A minibinder for a Fur family transcriptional regulator from Bacteroidales

Target sequence: MKHIMLSDKIDIPKYLNDYGIRPTVVRIIVFRAIYELHDTFSLTDLENTLDSVDKSTLFRTLSLFAQHHLIHRIEDGSGATKYGLCRNDHVCRVDELHCHFYCESCRKTYCLDHTYVPIVHYPKGFELHSADYLLKGLCPDCRNRRHD

Starting binder, 76 residues: SRVMRKIELLAEGKLPEEELDYIAFDFAQEKKMSTDEINELVDKHYDKLLEALKELYRRKNTKKAAELFREVVEAA

The two are predicted to dock like this:
Amino acid sequence: MKHIMLSDKIDIPKYLNDYGIRPTVVRIIVFRAIYELHDTFSLTDLENTLDSVDKSTLFRTLSLFAQHHLIHRIEDGSGATKYGLCRNDHVCRVDELHCHFYCESCRKTYCLDHTYVPIVHYPKGFELHSADYLLKGLCPDCRNRRHD
Amino acid sequence: SRVMRKIELLAEGKLPEEELDYIAFDFAQEKKMSTDEINELVDKHYDKLLEALKELYRRKNTKKAAELFREVVEAA
């Protein structure tokens, strides 16, 4: 399903305000770049898209967005931290399980927002703050390309 | 206006660092812009704002950054 209508008309300053983030020019422009990527991204991906803002400013902005739960960090084993935009599907709530799929061919990481993740029981005395369910393999595009 | 005063201070290298992020925000408040109007202003002047940010944060050229911010404010 395409999100053309929603992607074209997002009120970015309102969205930032709703997450408790003051909408400065830097923050609006960085969020717009994130939103137009549509997928998970690394700091390098963002730098390539938005070459006008230095790396330290980008990093501080991403850290602020993550602190306010606007984006979430993904550790997919690739050696670079990736980020995903939090949506109303609630993948970024502190007490929710996150399901991600890492494609070993294209190295893209997918948020599987609607995939059921089983409840895991753990020993008494542990305090759970978050959980990531990481799947690895080939994404549909890379799997199909292989069959050619 | 307060925005124009901040732009002049930026050009002179006299704008405190904690005020750098507020120029566009102050402009929006002076003009009583809705968030949607702010969003449209950024869209309209996207390339110029990117250049202003590059001059400000990468090149540390506050005079050029101020010129670019002034152009956006005056075009609105």
């Amino acid at each position: 399903m395409k999100h053309i209508m929603l992607s074209d008309k997002i009120d970015i300053p309102k969205y930032l305000n709703d997450y408790g983030i003051r909408p400065t020019v830097v923050r609006i422009i960085v969020f717009r770049a994130i939103y137009e990527l549509h997928d998970t991204f690394s700091l390098t991906d963002l730098e390539n898209t938005l070459d006008s803002v230095d790396k330290s400013t980008l990093f501080r902005t991403l850290s602020l967005f993550a602190q306010h739960h606007l984006i979430h960090r993904i550790e997919d084993g690739s050696g670079a931290t990736k980020y995903g935009l939090c949506r109303n599907d609630h993948v970024c709530r502190v007490d929710e399980l996150h399901c991600h799929f890492y494609c070993e061919s294209c190295r893209k990481t997918y948020c599987l927002d609607h995939t059921y993740v089983p409840i895991v029981h753990y020993p008494k005395g542990f305090e759970l703050h978050s959980a990531d369910y990481l799947l690895k393999g080939l994404c549909p595009d890379c799997r199909n390309r292989r069959h050619d | 206006s307060r925005v124009m005063r901040k732009i002049e201070l930026l050009a002179e290298g006299k704008l405190p660092e904690e005020e750098l992020d507020y120029i566009a925000f102050d402009f929006a408040q002076e003009k009583k812009m809705s968030t949607d109007e702010i969003n449209e202003l950024v869209d309209k002047h996207y390339d110029k704002l990117l250049e202003a940010l590059k001059e400000l944060y990468r090149r540390k050229n506050t005079k050029k950054a101020a010129e670019l911010f002034r152009e956006v404010v005056e075009a609105a």

The site on this Fur family regulator centres on a helix bearing Val25, Val26, Ile28, Ile29 and Arg32. Around it lie the Arg22 to Thr24 loop, the Ile10 to Lys14 stretch and a loop containing Asp51 to Asp54. The binder meets this surface mainly with helix 3, from Thr35 to Arg58, joined by helix 2 and the loop residue Asp21. All structures here are computed, as is each verdict on binding; nothing is measured.

Round 1 puts D43S and R58Y into helix 3 of the starting design, and computed binding goes down. Binder Asp43 originally forms a salt bridge with target Arg32, while binder Arg58 hydrogen bonds to the backbone of target Asp51 and lies along Ser52 to Asp54. The variant cannot be placed reliably. Removing two charges that complement the target is a plausible cause, though their shares cannot be separated.

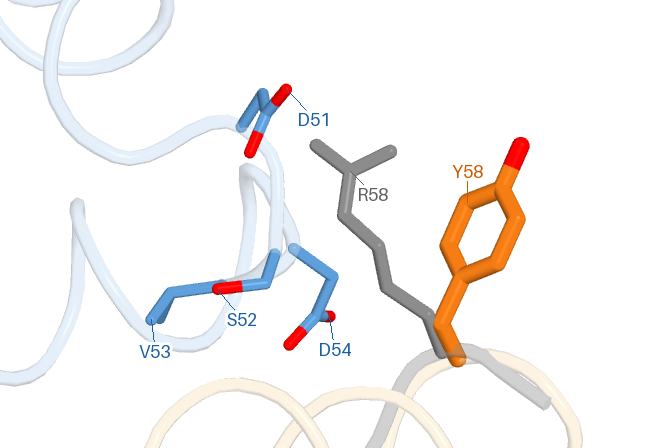
R58Y beside target Asp51 to Asp54, with the old side chain gray, the new one orange and target residues blue. In every panel, a dashed line is a polar contact in that particular model; the text counts only contacts that most of the models share.

Round 2 tries Y46W and K54S, also in helix 3, and the pair is expected to hurt badly. In the starting design, still the incumbent, Tyr46 rests on target Ile29 and Arg32, and Lys54 meets target Ser52 through packing and a backbone hydrogen bond. No dependable pose emerges, so crowding by the tryptophan and lost packing from the lysine remain guesses.

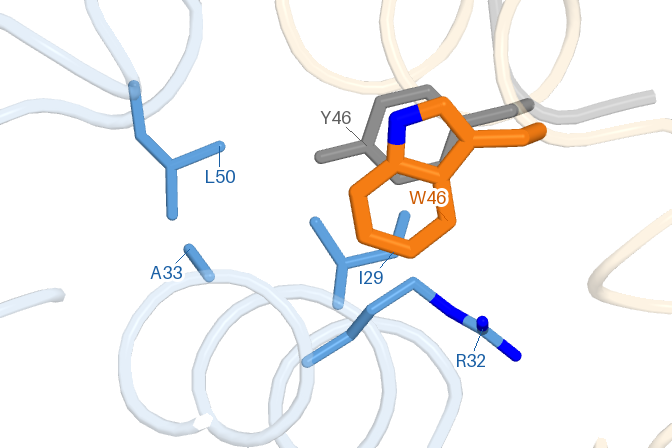
Y46W with target Ile29, Arg32, Ala33 and Leu50.

Round 3 combines D36E and L50K in helix 3. The modelled interface improves. Binder Asp36 makes a backbone hydrogen bond to target Asp11 but brings two negative charges close together; Glu36 only grazes that residue. Binder Lys50 keeps the leucine's contact with target Ile29 and gives up Ser52. Elsewhere, binder Lys54 gains a salt bridge with target Asp51, and binder Asn39 touches target Asp11. Less repulsion and the new charge pair may both contribute. This variant becomes the incumbent.

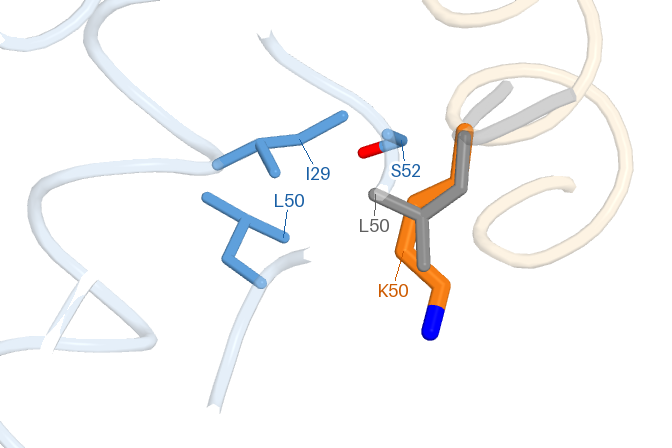
L50K near target Ile29, Leu50 and Ser52.

Round 4 makes R58K alone, and computed binding holds steady. The incumbent's arginine hydrogen bonds to the backbones of target Asp51 and Val53. Lysine keeps the first bond and still lies against Val53 and Asp54, suggesting that either long, positive side chain suits this acidic loop. Arg58 stays.

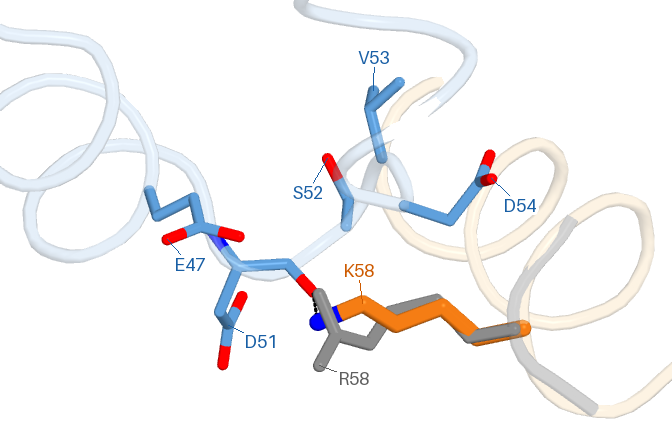
R58K with target Glu47 and Asp51 to Asp54.

Round 5, E36N, is expected to leave affinity about the same. Asparagine makes a backbone hydrogen bond to target Asp11, which the glutamate hardly reaches, while binder Asn39 loses its contact with Asp11. Glutamate itself therefore seems dispensable here, but the incumbent is retained.

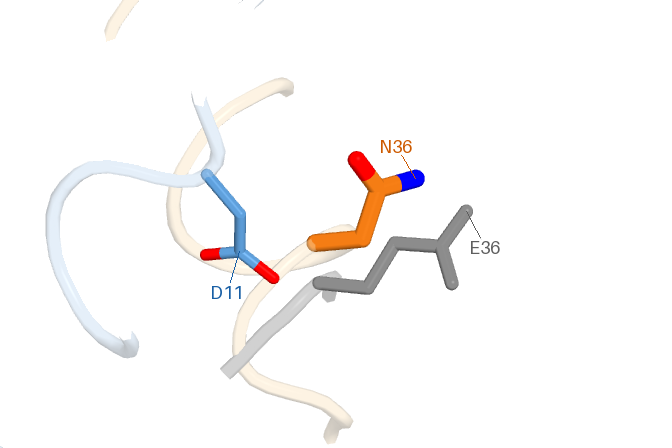
E36N next to target Asp11.

Round 6 introduces N39L in helix 3, and computed binding drops sharply. Binder Asn39 hydrogen bonds to the backbone of target Ile10 and sits against Asp11 and Pro13. Leucine is similar in size, but its side chain cannot make that bond and might leave a backbone polar group covered without a partner. This is an inference, since the variant has no trustworthy pose.

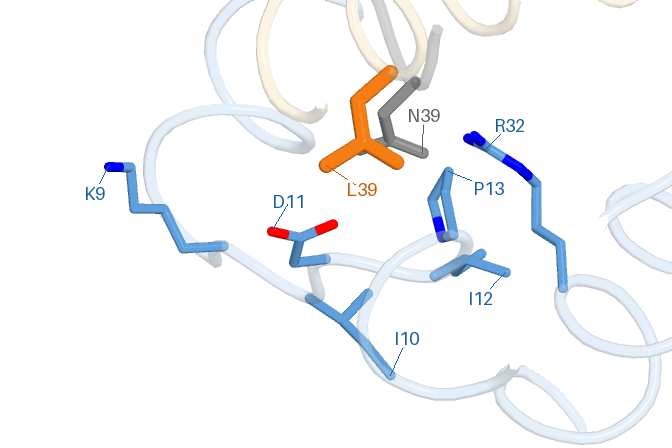
N39L among target Lys9 to Pro13 and Arg32.

Round 7 tests T35V, one helical turn earlier, which is expected to reduce affinity greatly. Binder Thr35 hydrogen bonds to target Asp11 and touches Pro13 and Lys14. Valine has almost the same shape, with a methyl replacing the hydroxyl. Although the variant's placement is uncertain, so small a swap points to the polar group as the important feature.

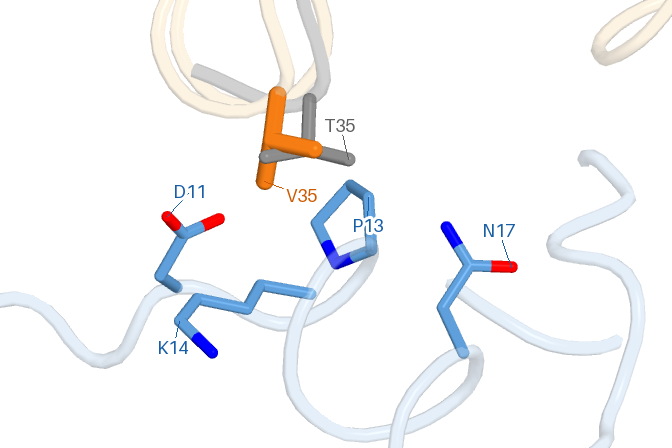
T35V with target Asp11, Pro13, Lys14 and Asn17.

Round 8 places A24I in helix 2, and computed binding goes up. Both side chains contact target Val25, but the larger isoleucine probably covers that hydrophobic residue more fully. Its neighbours adjust too: binder Asp21 trades packing on target Thr24 for a hydrogen bond to the Val26 backbone, and binder Phe25 leaves target Arg22 and gains Thr24 and Ile28. Ile24 is carried forward.

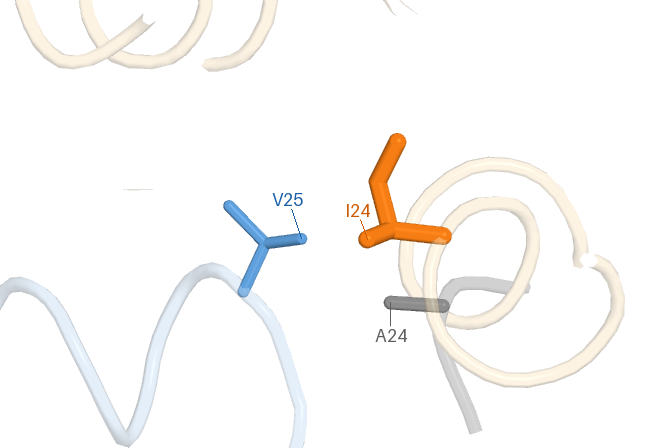
A24I beside target Val25.

Round 9 pairs I24F with L53V in helix 3, and the modelled interface is about as good as before. Binder Phe24 still meets target Val25, and binder Val53 retains the leucine's contacts with target Val25, Val26 and Ile29. Binder Phe25 loses its newly gained contacts, and Lys54 its backbone bond to target Ser52. The patch appears to accept hydrophobic side chains of different sizes, although the mutations could offset each other. Neither is kept.

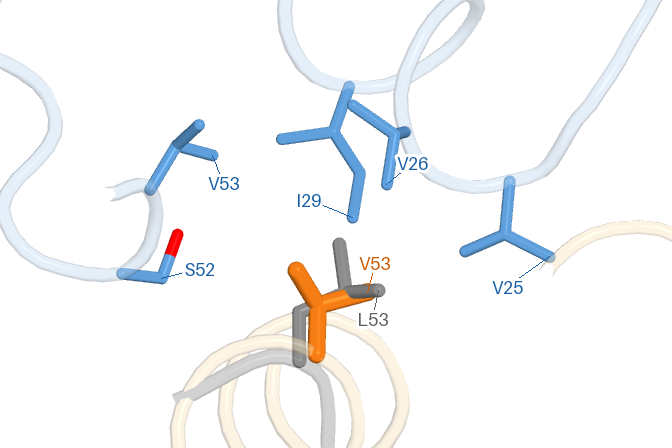
L53V with target Val25, Val26, Ile29, Ser52 and Val53.

Round 10 brings I38Y to helix 3 and is expected to enhance affinity. Binder Ile38 touches only target Pro13. Tyrosine keeps that contact, extends to target Pro23 and Ile28, and hydrogen bonds to the Pro23 backbone. A ring spanning these nonpolar residues apparently outweighs some packing lost by binder Phe25 and Leu53. The incumbent now includes Tyr38.

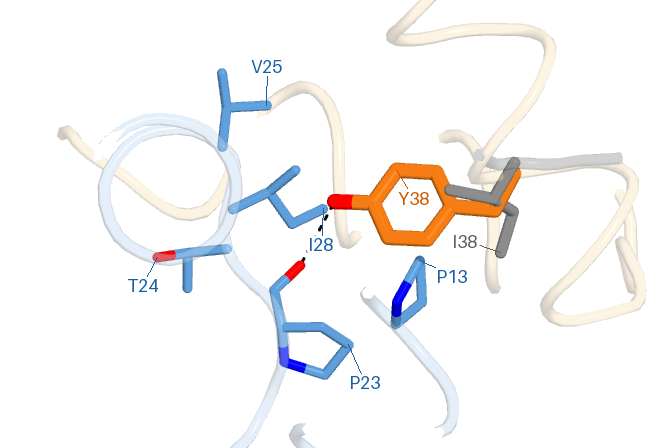
I38Y among target Pro13, Pro23 to Val25 and Ile28.

Round 11 applies D21V in the loop and Y57L in helix 3. The modelled interface deteriorates severely. The incumbent's Asp21 hydrogen bonds to target Thr24 and the Val26 backbone, and its Tyr57 leans on Val26. The variant sits in a different pose, with Val21 against target Pro23, Thr24 and Ile28 and Leu57 lacking any stable contact. Disturbing both contacts with Val26 may let the binder shift, but neither mutation can be blamed alone.

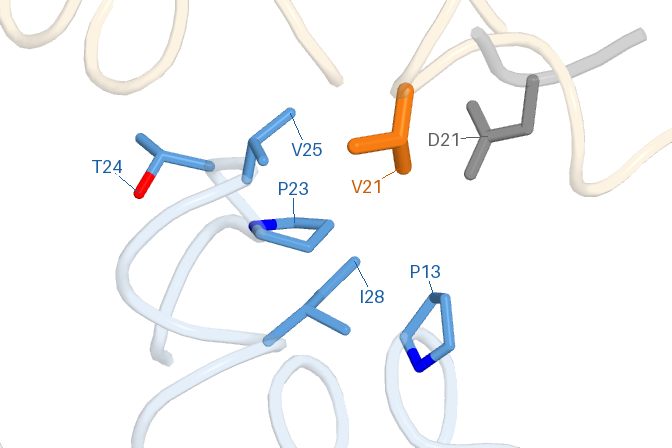
D21V near target Pro23, Thr24 and Ile28, with the old binder laid onto the new pose.

Round 12 joins E36D with Y57R, and computed binding falls steeply. In the incumbent, Glu36 now makes a backbone hydrogen bond to target Asp11, and Tyr57 covers target Val26. The variant yields no reliable arrangement to inspect. Aspartate may restore the earlier repulsion with Asp11, and arginine may be a poor substitute for a ring beside valine.

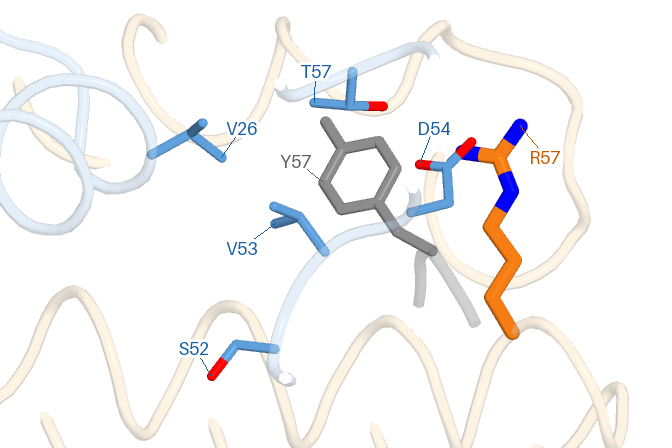
Y57R near target Val26, Ser52 to Asp54 and Thr57, with the variant laid onto the earlier design's pose.

Round 13 couples D21S with L49W in helix 3 and is expected to hurt. Binder Ser21 still touches target Thr24 but lacks the aspartate's hydrogen bonds. Binder Trp49 sits on target Val25, as the leucine does, while binder Tyr57 loses target Val26. The cost could come from the shorter loop residue, the bulk of tryptophan, or both.

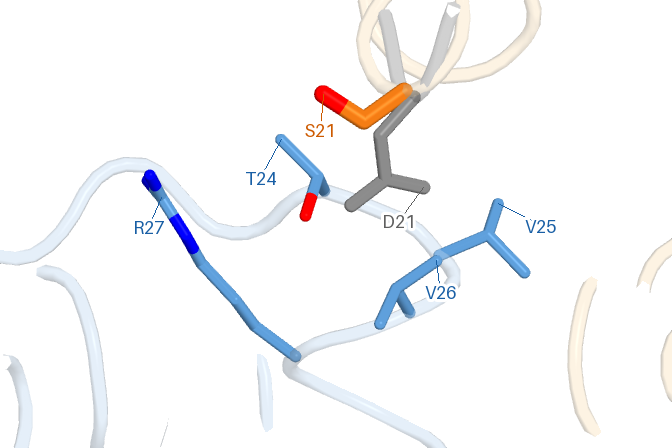
D21S alongside target Thr24 to Arg27.

Round 14 makes Y22E in helix 2 together with Y38F, and computed binding is essentially unchanged. Binder Tyr22 contacts target Arg22 and Thr24 and hydrogen bonds to Arg27; glutamate replaces all this with a salt bridge to Arg22. Binder Phe38 loses the bond to target Pro23 but keeps all the ring's packing partners. This hints that the ring matters more than the hydroxyl, unless the salt bridge masks a loss. Both tyrosines remain.

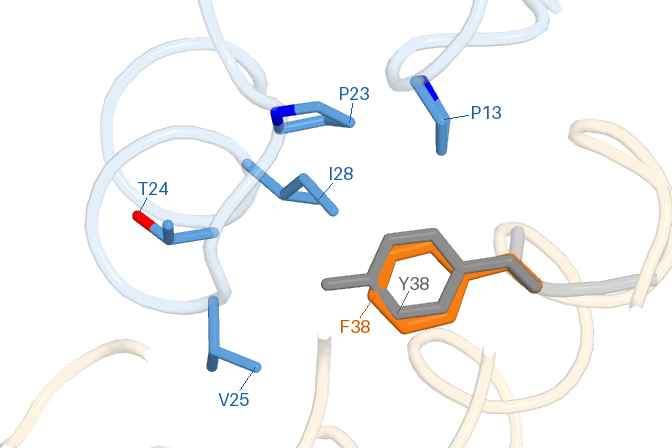
Y38F with target Pro13, Pro23 to Val25 and Ile28.

Round 15, Y57H, is expected neither to help nor to hurt. Histidine leaves target Val26 and only brushes Asp54 and Thr57, and binder Asp21 loses its hydrogen bonds to target Thr24 and Val26. The contacts do not explain why this costs so little, which cautions against attributing earlier declines to those interactions alone. The incumbent stands.

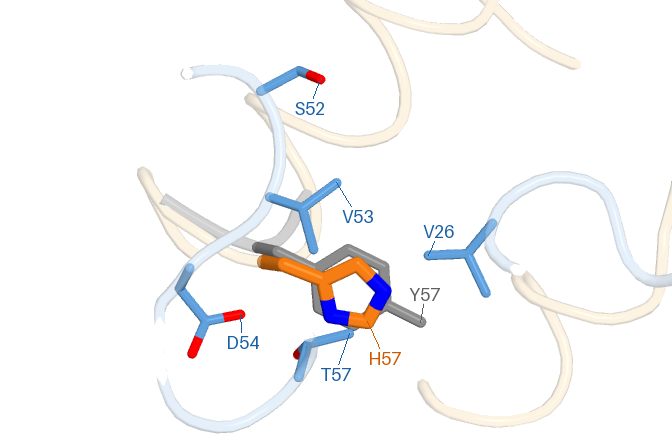
Y57H near target Val26, Ser52 to Asp54 and Thr57.

Round 16 combines T35E and Y46F, leaving predicted affinity roughly level. Binder Glu35 loses the threonine's bond to target Asp11 and puts a like charge near it, but finds a hydrogen bond to target Asn17. Compared with valine in round 7, this suggests that the position needs a polar partner, which need not be Asp11. Binder Phe46 preserves the contacts with target Ile29 and Arg32. Neither mutation is adopted.

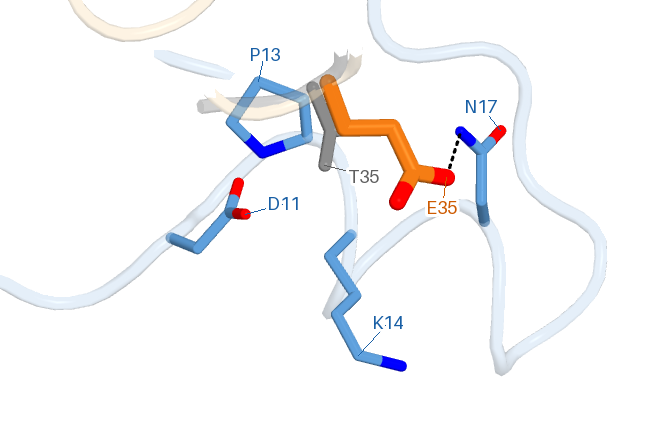
T35E beside target Asp11, Pro13, Lys14 and Asn17.

Round 17 tries K50W, and the modelled interface neither improves nor deteriorates appreciably. Binder Lys50 touches only target Ile29. Tryptophan adds target Lys2, Leu50 and Ser52, plus a hydrogen bond to Asp51. The wider footprint brings no computed gain, for reasons the contacts do not reveal, and Lys50 stays.

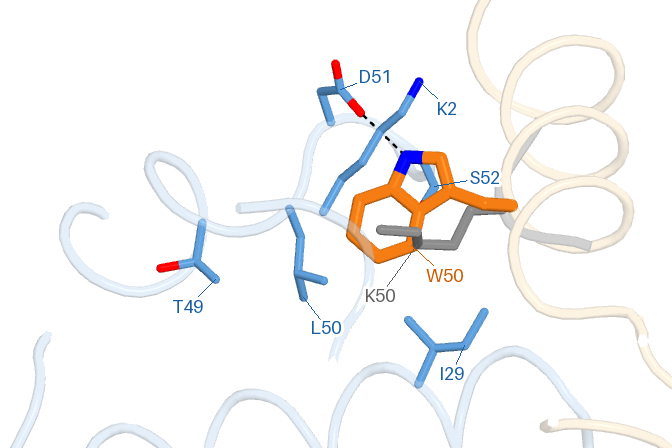
K50W with target Lys2, Ile29 and Thr49 to Ser52.

The best design overall is the incumbent from round 10, carrying A24I, D36E, I38Y and L50K. Its predicted binding is far better than that of the starting design, and its interface is modelled with confidence.

Final binder: SRVMRKIELLAEGKLPEEELDYIIFDFAQEKKMSTEEYNELVDKHYDKLKEALKELYRRKNTKKAAELFREVVEAA

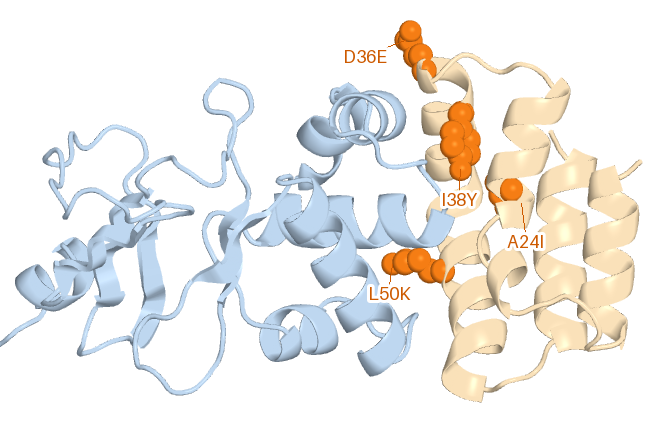
The whole final complex, with the target pale blue, the binder pale orange and side chains that differ from the start as orange spheres.

The predictions favor a binder that covers the target's nonpolar centre and supplies polar partners around it. On the binder, that means a hydrophobic residue larger than alanine at position 24, facing target Val25, and an aromatic ring at 38, spanning target Pro13, Pro23 and Ile28. Binder Phe25, Val42, Leu49, an aliphatic residue at 53 and tyrosine or phenylalanine at 46 complete this surface.

At the edges, the models favor a hydrogen bonding side chain at binder position 35 and asparagine at 39; nonpolar replacements there are the clearest things to avoid. Evidence from paired mutations, which is less direct, supports keeping binder Asp21, Asp43 opposite target Arg32, and Lys54 opposite target Asp51. It also argues against aspartate at binder position 36, where glutamate or asparagine serves, and against leucine or arginine at 57, where tyrosine or histidine serves. Binder position 58 accepts arginine or lysine beside the acidic loop, and position 50 accepts lysine or tryptophan, with no predicted reward for the extra bulk.